Interviewer: What surface does the binder cover on this target, a putative addiction module antidote protein from bacteria?

Designer: A largely helical one, where aromatic side chains lie among charged ones, many of them acidic. The 80-residue minibinder meets it mainly with its first helix. All structures and binding outcomes here are predictions, with no measured affinities behind them.

Interviewer: The target sequence is: MAKKTKKPYREHDADFVTRLKDPEFAYEYLKATLDEKDMPEVFMDALSHVAKAKGVREIATETKLNRENLYKLLSKDGNPTLSSLYSILDALGLKLSLEPKKKAI

The starting binder is: MSKLERLEAELERLRMEYIKQFAALSAKKQSALREVGNDSGKRAEIKKRYGAMLKKVDRKAYVAIGKVEDLIEAQEALEQ

Predicted structure:
């Protein structure tokens, strides 16, 4: 075996886009934004990063959504419908779920 | 589980822990960049600060994962 290591990295400016193509990293990245302040905006920004890393054109094909609408929805001021969000997440291999808050009673 | 299977499970655990830590810091970095907007000085400081944190996560993961990979190689040699 010529390579000694499968180290995640020693290059800190390593291509973040390449990391986002890893489904496990993309999932954890999106999940982590759900804990952030300003949650809707931070999550949508992260979703934009993941979608662009996978390829917006490829997502449009898989979802049969208009490619131009996808770019608009994923833009800084985008506000997708719930239906569009579900379609994009489905193309990324993800689904929405709900968790009760700790002090629900 | 065999010894080799236990080592491979530990390696997978460490890789997942690394991914979670790196992803969480990356999300915090993006949140911080969003808060400061387009102020180039503040953005540069945030990138420097989170870059140092991400570098530390990489170094810790490199050490921990490397140790387990070395143990796996040694165990594979014994089981040949």
């Amino acid at each position: 075996m010529a390579k000694k290591t499968k180290k995640p990295y020693r290059e800190h400016d390593a291509d973040f886009v390449t990391r986002l193509k890893d489904p496990e990293f993309a999932y954890e990245y999106l999940k982590a934004t759900l804990d952030e302040k300003d949650m809707p905006e931070v999550f949508m920004d992260a979703l934009s990063h993941v979608a662009k890393a996978k390829g917006v054109r490829e997502i449009a094909t898989e979802t049969k959504l208009n490619r131009e609408n996808l770019y608009k929805l994923l833009s800084k001021d985008g506000n997708p419908t719930l239906s569009s969000l579900y379609s994009i997440l489905d193309a990324l291999g993800l689904k929405l779920s709900l968790e009760p808050k700790k002090k629900a009673i | 589980m065999s010894k080799l299977e236990r080592l491979e499970a530990e390696l997978e655990r460490l890789r997942m822990e690394y991914i979670k830590q790196f992803a969480a810091l990356s999300a915090k970095k993006q949140s911080a960049l969003r808060e400061v907007g387009n102020d180039s000085g503040k953005r540069a400081e945030i990138k420097k600060r989170y870059g140092a944190m991400l570098k530390k996560v990489d170094r810790k993961a490199y050490v921990a994962i490397g140790k387990v990979e070395d143990l796996i190689e040694a165990q594979e040699a014994l089981e040949q």

Each candidate is compared with its parent, the best design so far. How do the binder substitutions Met16Val and Ala23Leu fare together?

Designer: They score below the parent. Both are in the first helix, where Met16 only grazes target Glu24 and Glu28, while Ala23 nestles against target Phe25, Glu28 and Tyr29. Leucine may be too large there, but no reliable pose emerges, and the two effects cannot be separated.

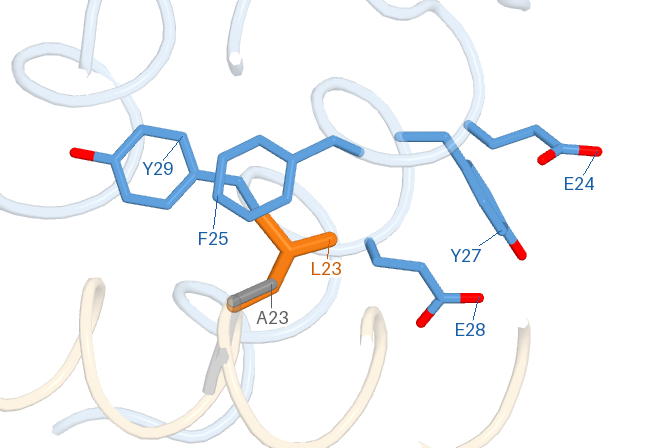
Ala23Leu is overlaid on the parent's pose near target Phe25, Glu28 and Tyr29, with the old side chain gray, the new one orange and target residues blue. Each close-up shows one of several predicted models, with close polar atoms joined by dashes; a bond that most other predictions lack is treated as absent in the text.

Interviewer: What about Asp58Gly, in the second helix?

Designer: The predicted effect is negative. Asp58 rests against target His12 and hydrogen-bonds to it. Glycine removes that side chain and tends to loosen helices. Either could matter, though this candidate's placement is uncertain.

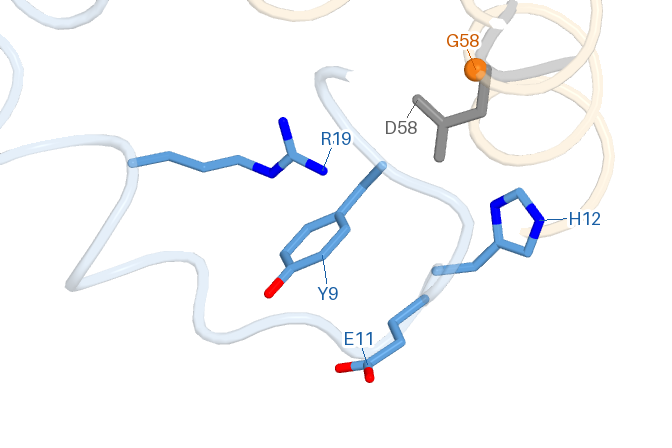
Asp58Gly is shown on the parent's pose near target His12 and Arg19.

Interviewer: And Met16Asn with Ala27Tyr?

Designer: That is a poorer predicted binder. Ala27 lies against target Tyr29, Ala32 and Thr33, where an aromatic ring may not fit. With no dependable pose and a second substitution present, crowding is only an inference.

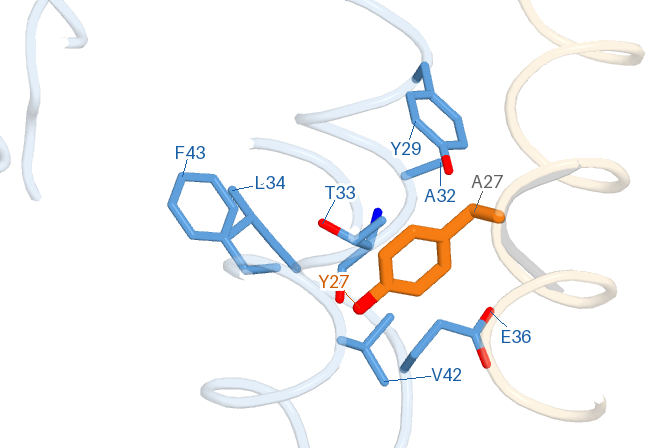
Ala27Tyr is overlaid on the parent's pose beside target Tyr29, Ala32 and Thr33.

Interviewer: What happens when Ala23Leu is paired with Glu35Asn?

Designer: The pair is inferior by the score. Asparagine removes a negative charge near target Asp38, which might be expected to ease repulsion. Any such benefit may be outweighed by the leucine, but the complex is too uncertain to tell.

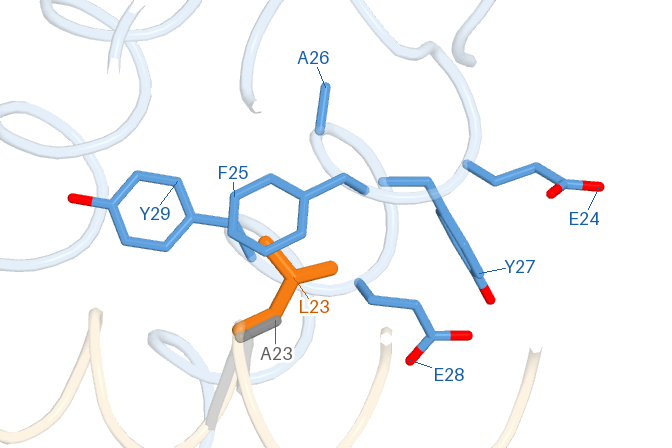
Ala23Leu appears on the parent's pose among target Phe25, Glu28 and Tyr29.

Interviewer: How does Leu11Tyr do, early in the first helix?

Designer: It scores far above the parent and is carried forward. Neither leucine nor tyrosine keeps a consistent contact with the target here. The binder shifts, and its Asp58 stops resting against target His12, but the contacts do not explain the gain.

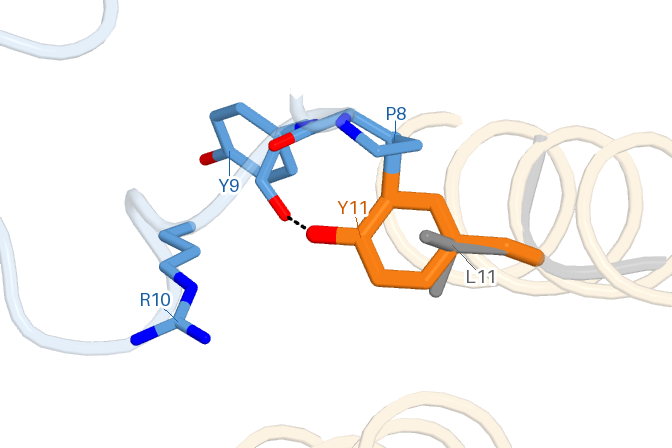
Leu11Tyr is shown near target Pro8, Tyr9 and Arg10, with the old binder overlaid on the new pose.

Interviewer: What does Arg34Lys do?

Designer: It makes a poorer predicted binder. Late in the first helix, either side chain lies against target Glu41 and forms a salt bridge with Asp45. The contacts look alike, so I can only suggest that arginine's broader charged group, with more hydrogen-bond donors, suits this acidic patch better.

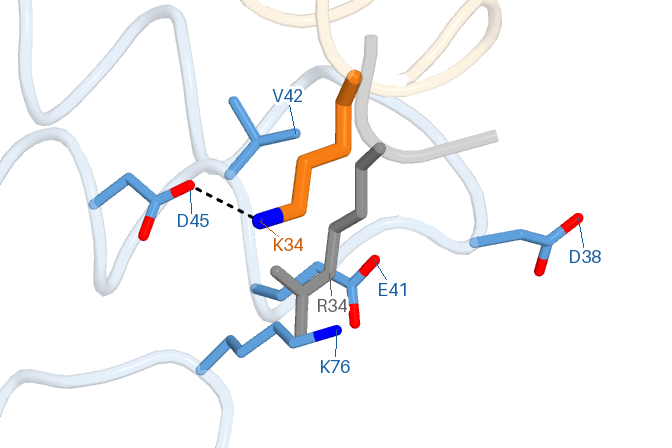
Arg34Lys is drawn with target Glu41 and Asp45.

Interviewer: And Tyr11Leu together with Glu35Asp?

Designer: That candidate scores far below the parent. Binder position 11 has no persistent contact either way. Asp35 keeps the salt bridge that Glu35 makes with target Lys37, but also sits near the like-charged target Asp38. Repulsion may contribute, although the earlier result for tyrosine alone suggests that its removal matters.

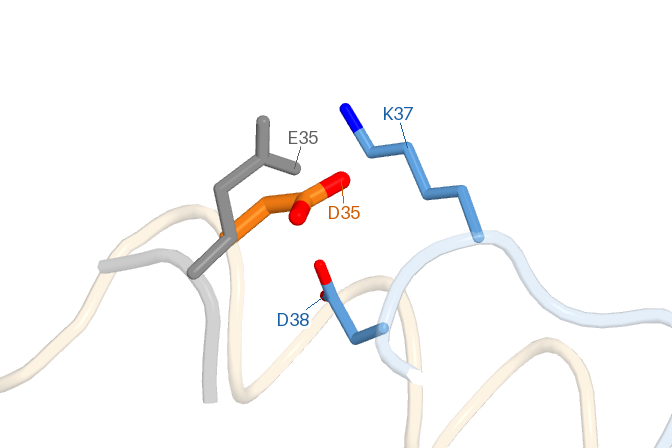
Glu35Asp appears beside target Lys37 and Asp38.

Interviewer: How about Arg34Pro?

Designer: The predicted effect is strongly negative. Proline gives up arginine's contacts with target Glu41 and Asp45. The pose shifts, and binder Lys28 loses its salt bridge to target Glu36, though binder Gln30 gains a hydrogen bond to Asp45. Lacking a backbone amide hydrogen, proline may also distort the helix.

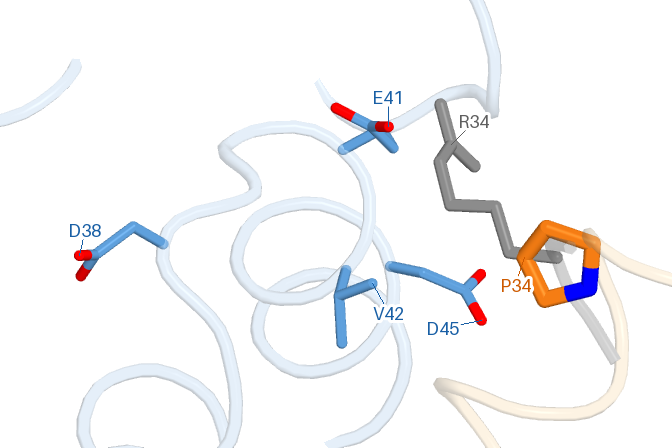
Arg34Pro is shown with target Glu41, Val42 and Asp45.

Interviewer: What does Ala23Leu do by itself?

Designer: By the score, it is far inferior. Alanine sits against target Phe25, Glu28 and Tyr29, whereas leucine meets His12, Phe16 and His49 in a different binding arrangement. The likely reading is that the original site has room for a methyl group and cannot accommodate leucine.

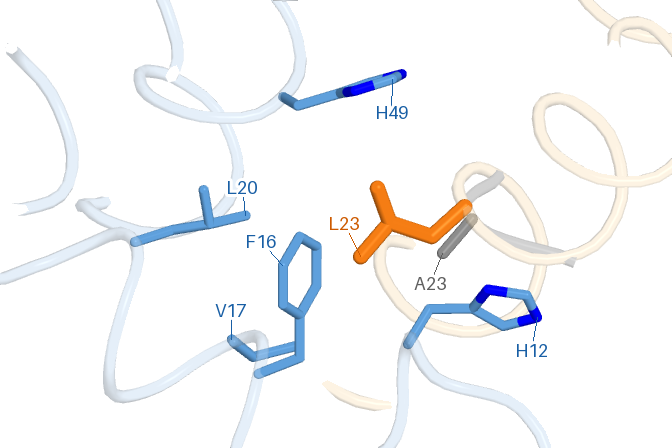
Ala23Leu is drawn near target His12, Phe16 and His49, with the old binder overlaid on the new pose.

Interviewer: And Glu35Arg?

Designer: This is a better predicted binder, and it becomes the parent. The salt bridge to target Lys37 disappears and the pose shifts, with arginine finding no stable partner. No direct contact accounts for the gain, but a positive charge may suit a target loop that carries Glu36 and Asp38.

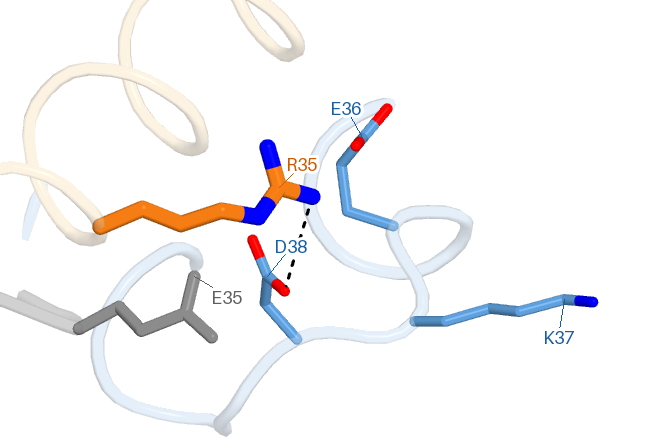
Glu35Arg is shown with target Glu36, Lys37 and Asp38.

Interviewer: What comes of combining Ala23Leu and Lys28Arg?

Designer: The combination scores far below the parent. It cannot be placed reliably, so whether arginine preserves the salt bridge from Lys28 to target Glu36 is unknown. Leucine at binder position 23 was already costly alone and could explain the drop, which leaves Lys28Arg unjudged.

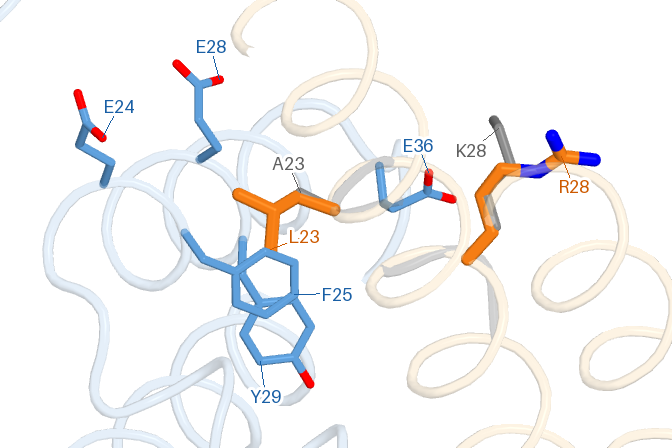
Ala23Leu and Lys28Arg are overlaid on the parent's pose near target Phe25, Tyr29 and Glu36.

Interviewer: How does Tyr62Glu fare, in the second helix?

Designer: It scores about level with the parent and is not kept. Tyrosine leans on target Lys7, while glutamate makes no lasting contact, so that interaction appears dispensable.

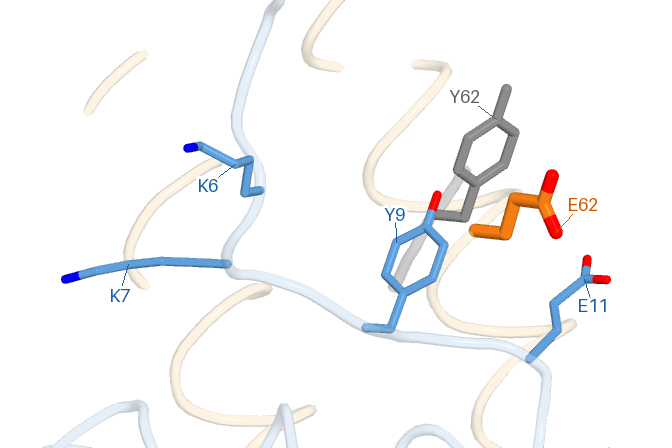
Tyr62Glu appears near target Lys6, Lys7 and Tyr9.

Interviewer: And Lys20Leu, in the first helix?

Designer: It is a much poorer predicted binder. Both side chains lie against target Glu28, so the contacts alone give no reason. Lysine may offer a favorable charge beside that glutamate even without a salt bridge, which nonpolar leucine cannot do.

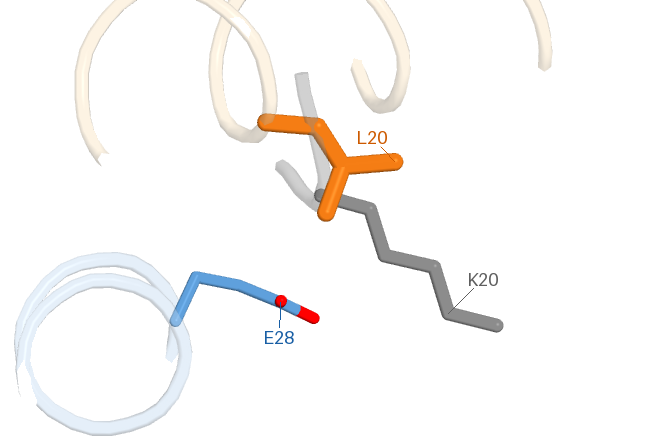
Lys20Leu is drawn beside target Glu28.

Interviewer: What about Glu69Ile?

Designer: The predicted effect is neutral, and the parent stays. Glutamate at this second-helix position has no regular partner, while isoleucine reaches target Lys7. An added contact need not improve a design.

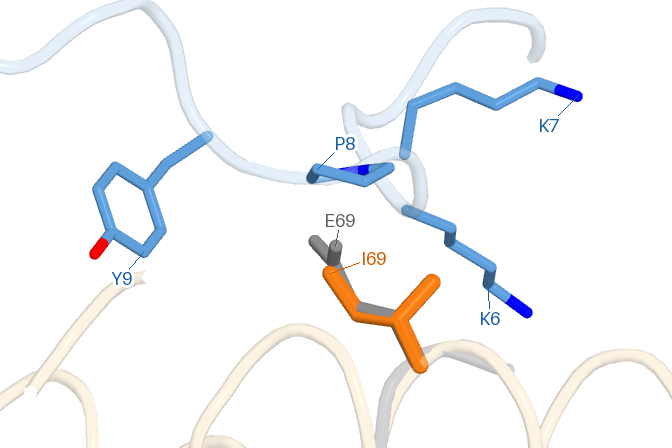
Glu69Ile is shown near target Lys7 and Pro8, with the old binder overlaid on the new pose.

Interviewer: How does Ala27Glu compare?

Designer: It is far inferior by the score. Alanine touches target Ala32 and Thr33. Glutamate also reaches Tyr29 and Glu36, bringing negative charges together. The salt bridges from binder Lys28 to target Glu36 and from binder Arg34 to target Asp45 are lost, so bulk and repulsion probably disturb the neighboring interface too.

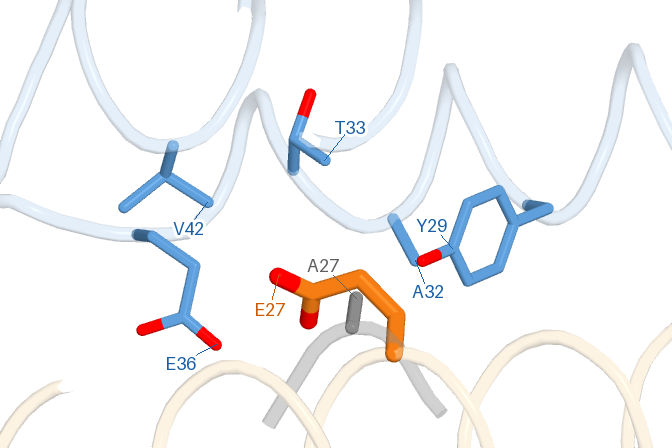
Ala27Glu is drawn among target Tyr29, Ala32, Thr33 and Glu36.

Interviewer: And Tyr18Asp with Gln30Leu?

Designer: The pair is superior by the score, and both first-helix substitutions are kept. Tyr18 hydrogen-bonds to target Arg19, and aspartate turns that into a salt bridge. Gln30 lies against target Tyr29 and His49, whereas leucine meets Tyr29, Val42, Asp45 and Ala46, a largely nonpolar patch. Binder Ser26 loses contact with target Phe16. Charge pairing and hydrophobic packing could each help, but neither substitution is tested alone.

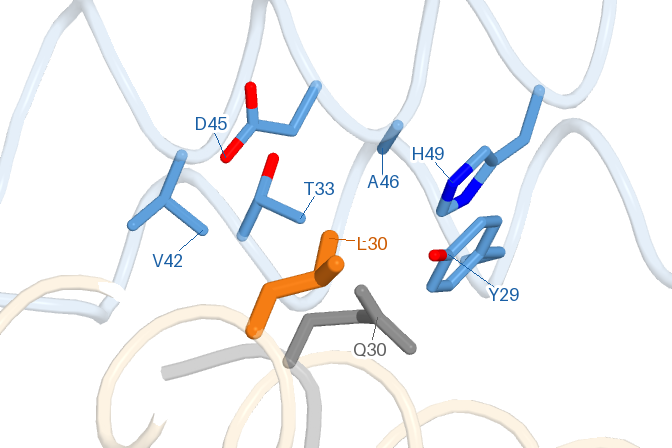
Gln30Leu is shown with target Tyr29, Val42, Asp45, Ala46 and His49.

Interviewer: Which design comes out best overall?

Designer: The one carrying Leu11Tyr, Tyr18Asp, Gln30Leu and Glu35Arg. It scores far above the start, and its interface is modelled with confidence.

Its sequence is: MSKLERLEAEYERLRMEDIKQFAALSAKKLSALRRVGNDSGKRAEIKKRYGAMLKKVDRKAYVAIGKVEDLIEAQEALEQ

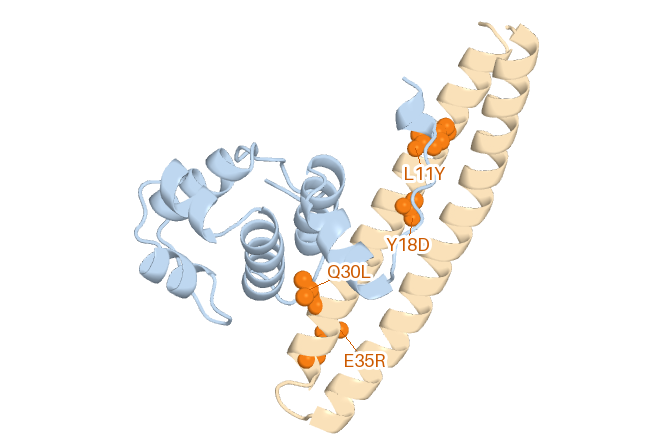
The whole final complex shows the target in pale blue and the binder in pale orange, with side chains that differ from the start as orange spheres.

Interviewer: So what does this target want from a binder?

Designer: The predictions favor a helix with a close-fitting nonpolar center. Binder Ile19 and Phe22 cover target Phe25, and Leu30 lies by target Tyr29 and Val42. Between them, binder positions 23 and 27 do best with alanine among the residues tried, apparently because space is tight.

Around that center, they favor complementary charges. In the final model, binder Asp18 and Asp58 pair with target Arg19. Binder Lys20 lies against target Glu28, while Arg15, Lys28, Arg34 and Arg35 form salt bridges to the target's acidic residues: Arg15 to Glu24, Lys28 to Glu36, Arg34 to Asp45 and Asp77, and Arg35 now to Asp38. Tyrosine is favored at binder position 11, where it ends up against target Thr5, although its gain appears before that contact does. Binder positions 62 and 69 seem tolerant.

The predictions argue against leucine at binder positions 20 and 23, glutamate at 27, glycine at 58, and replacing Arg34 with proline or even lysine.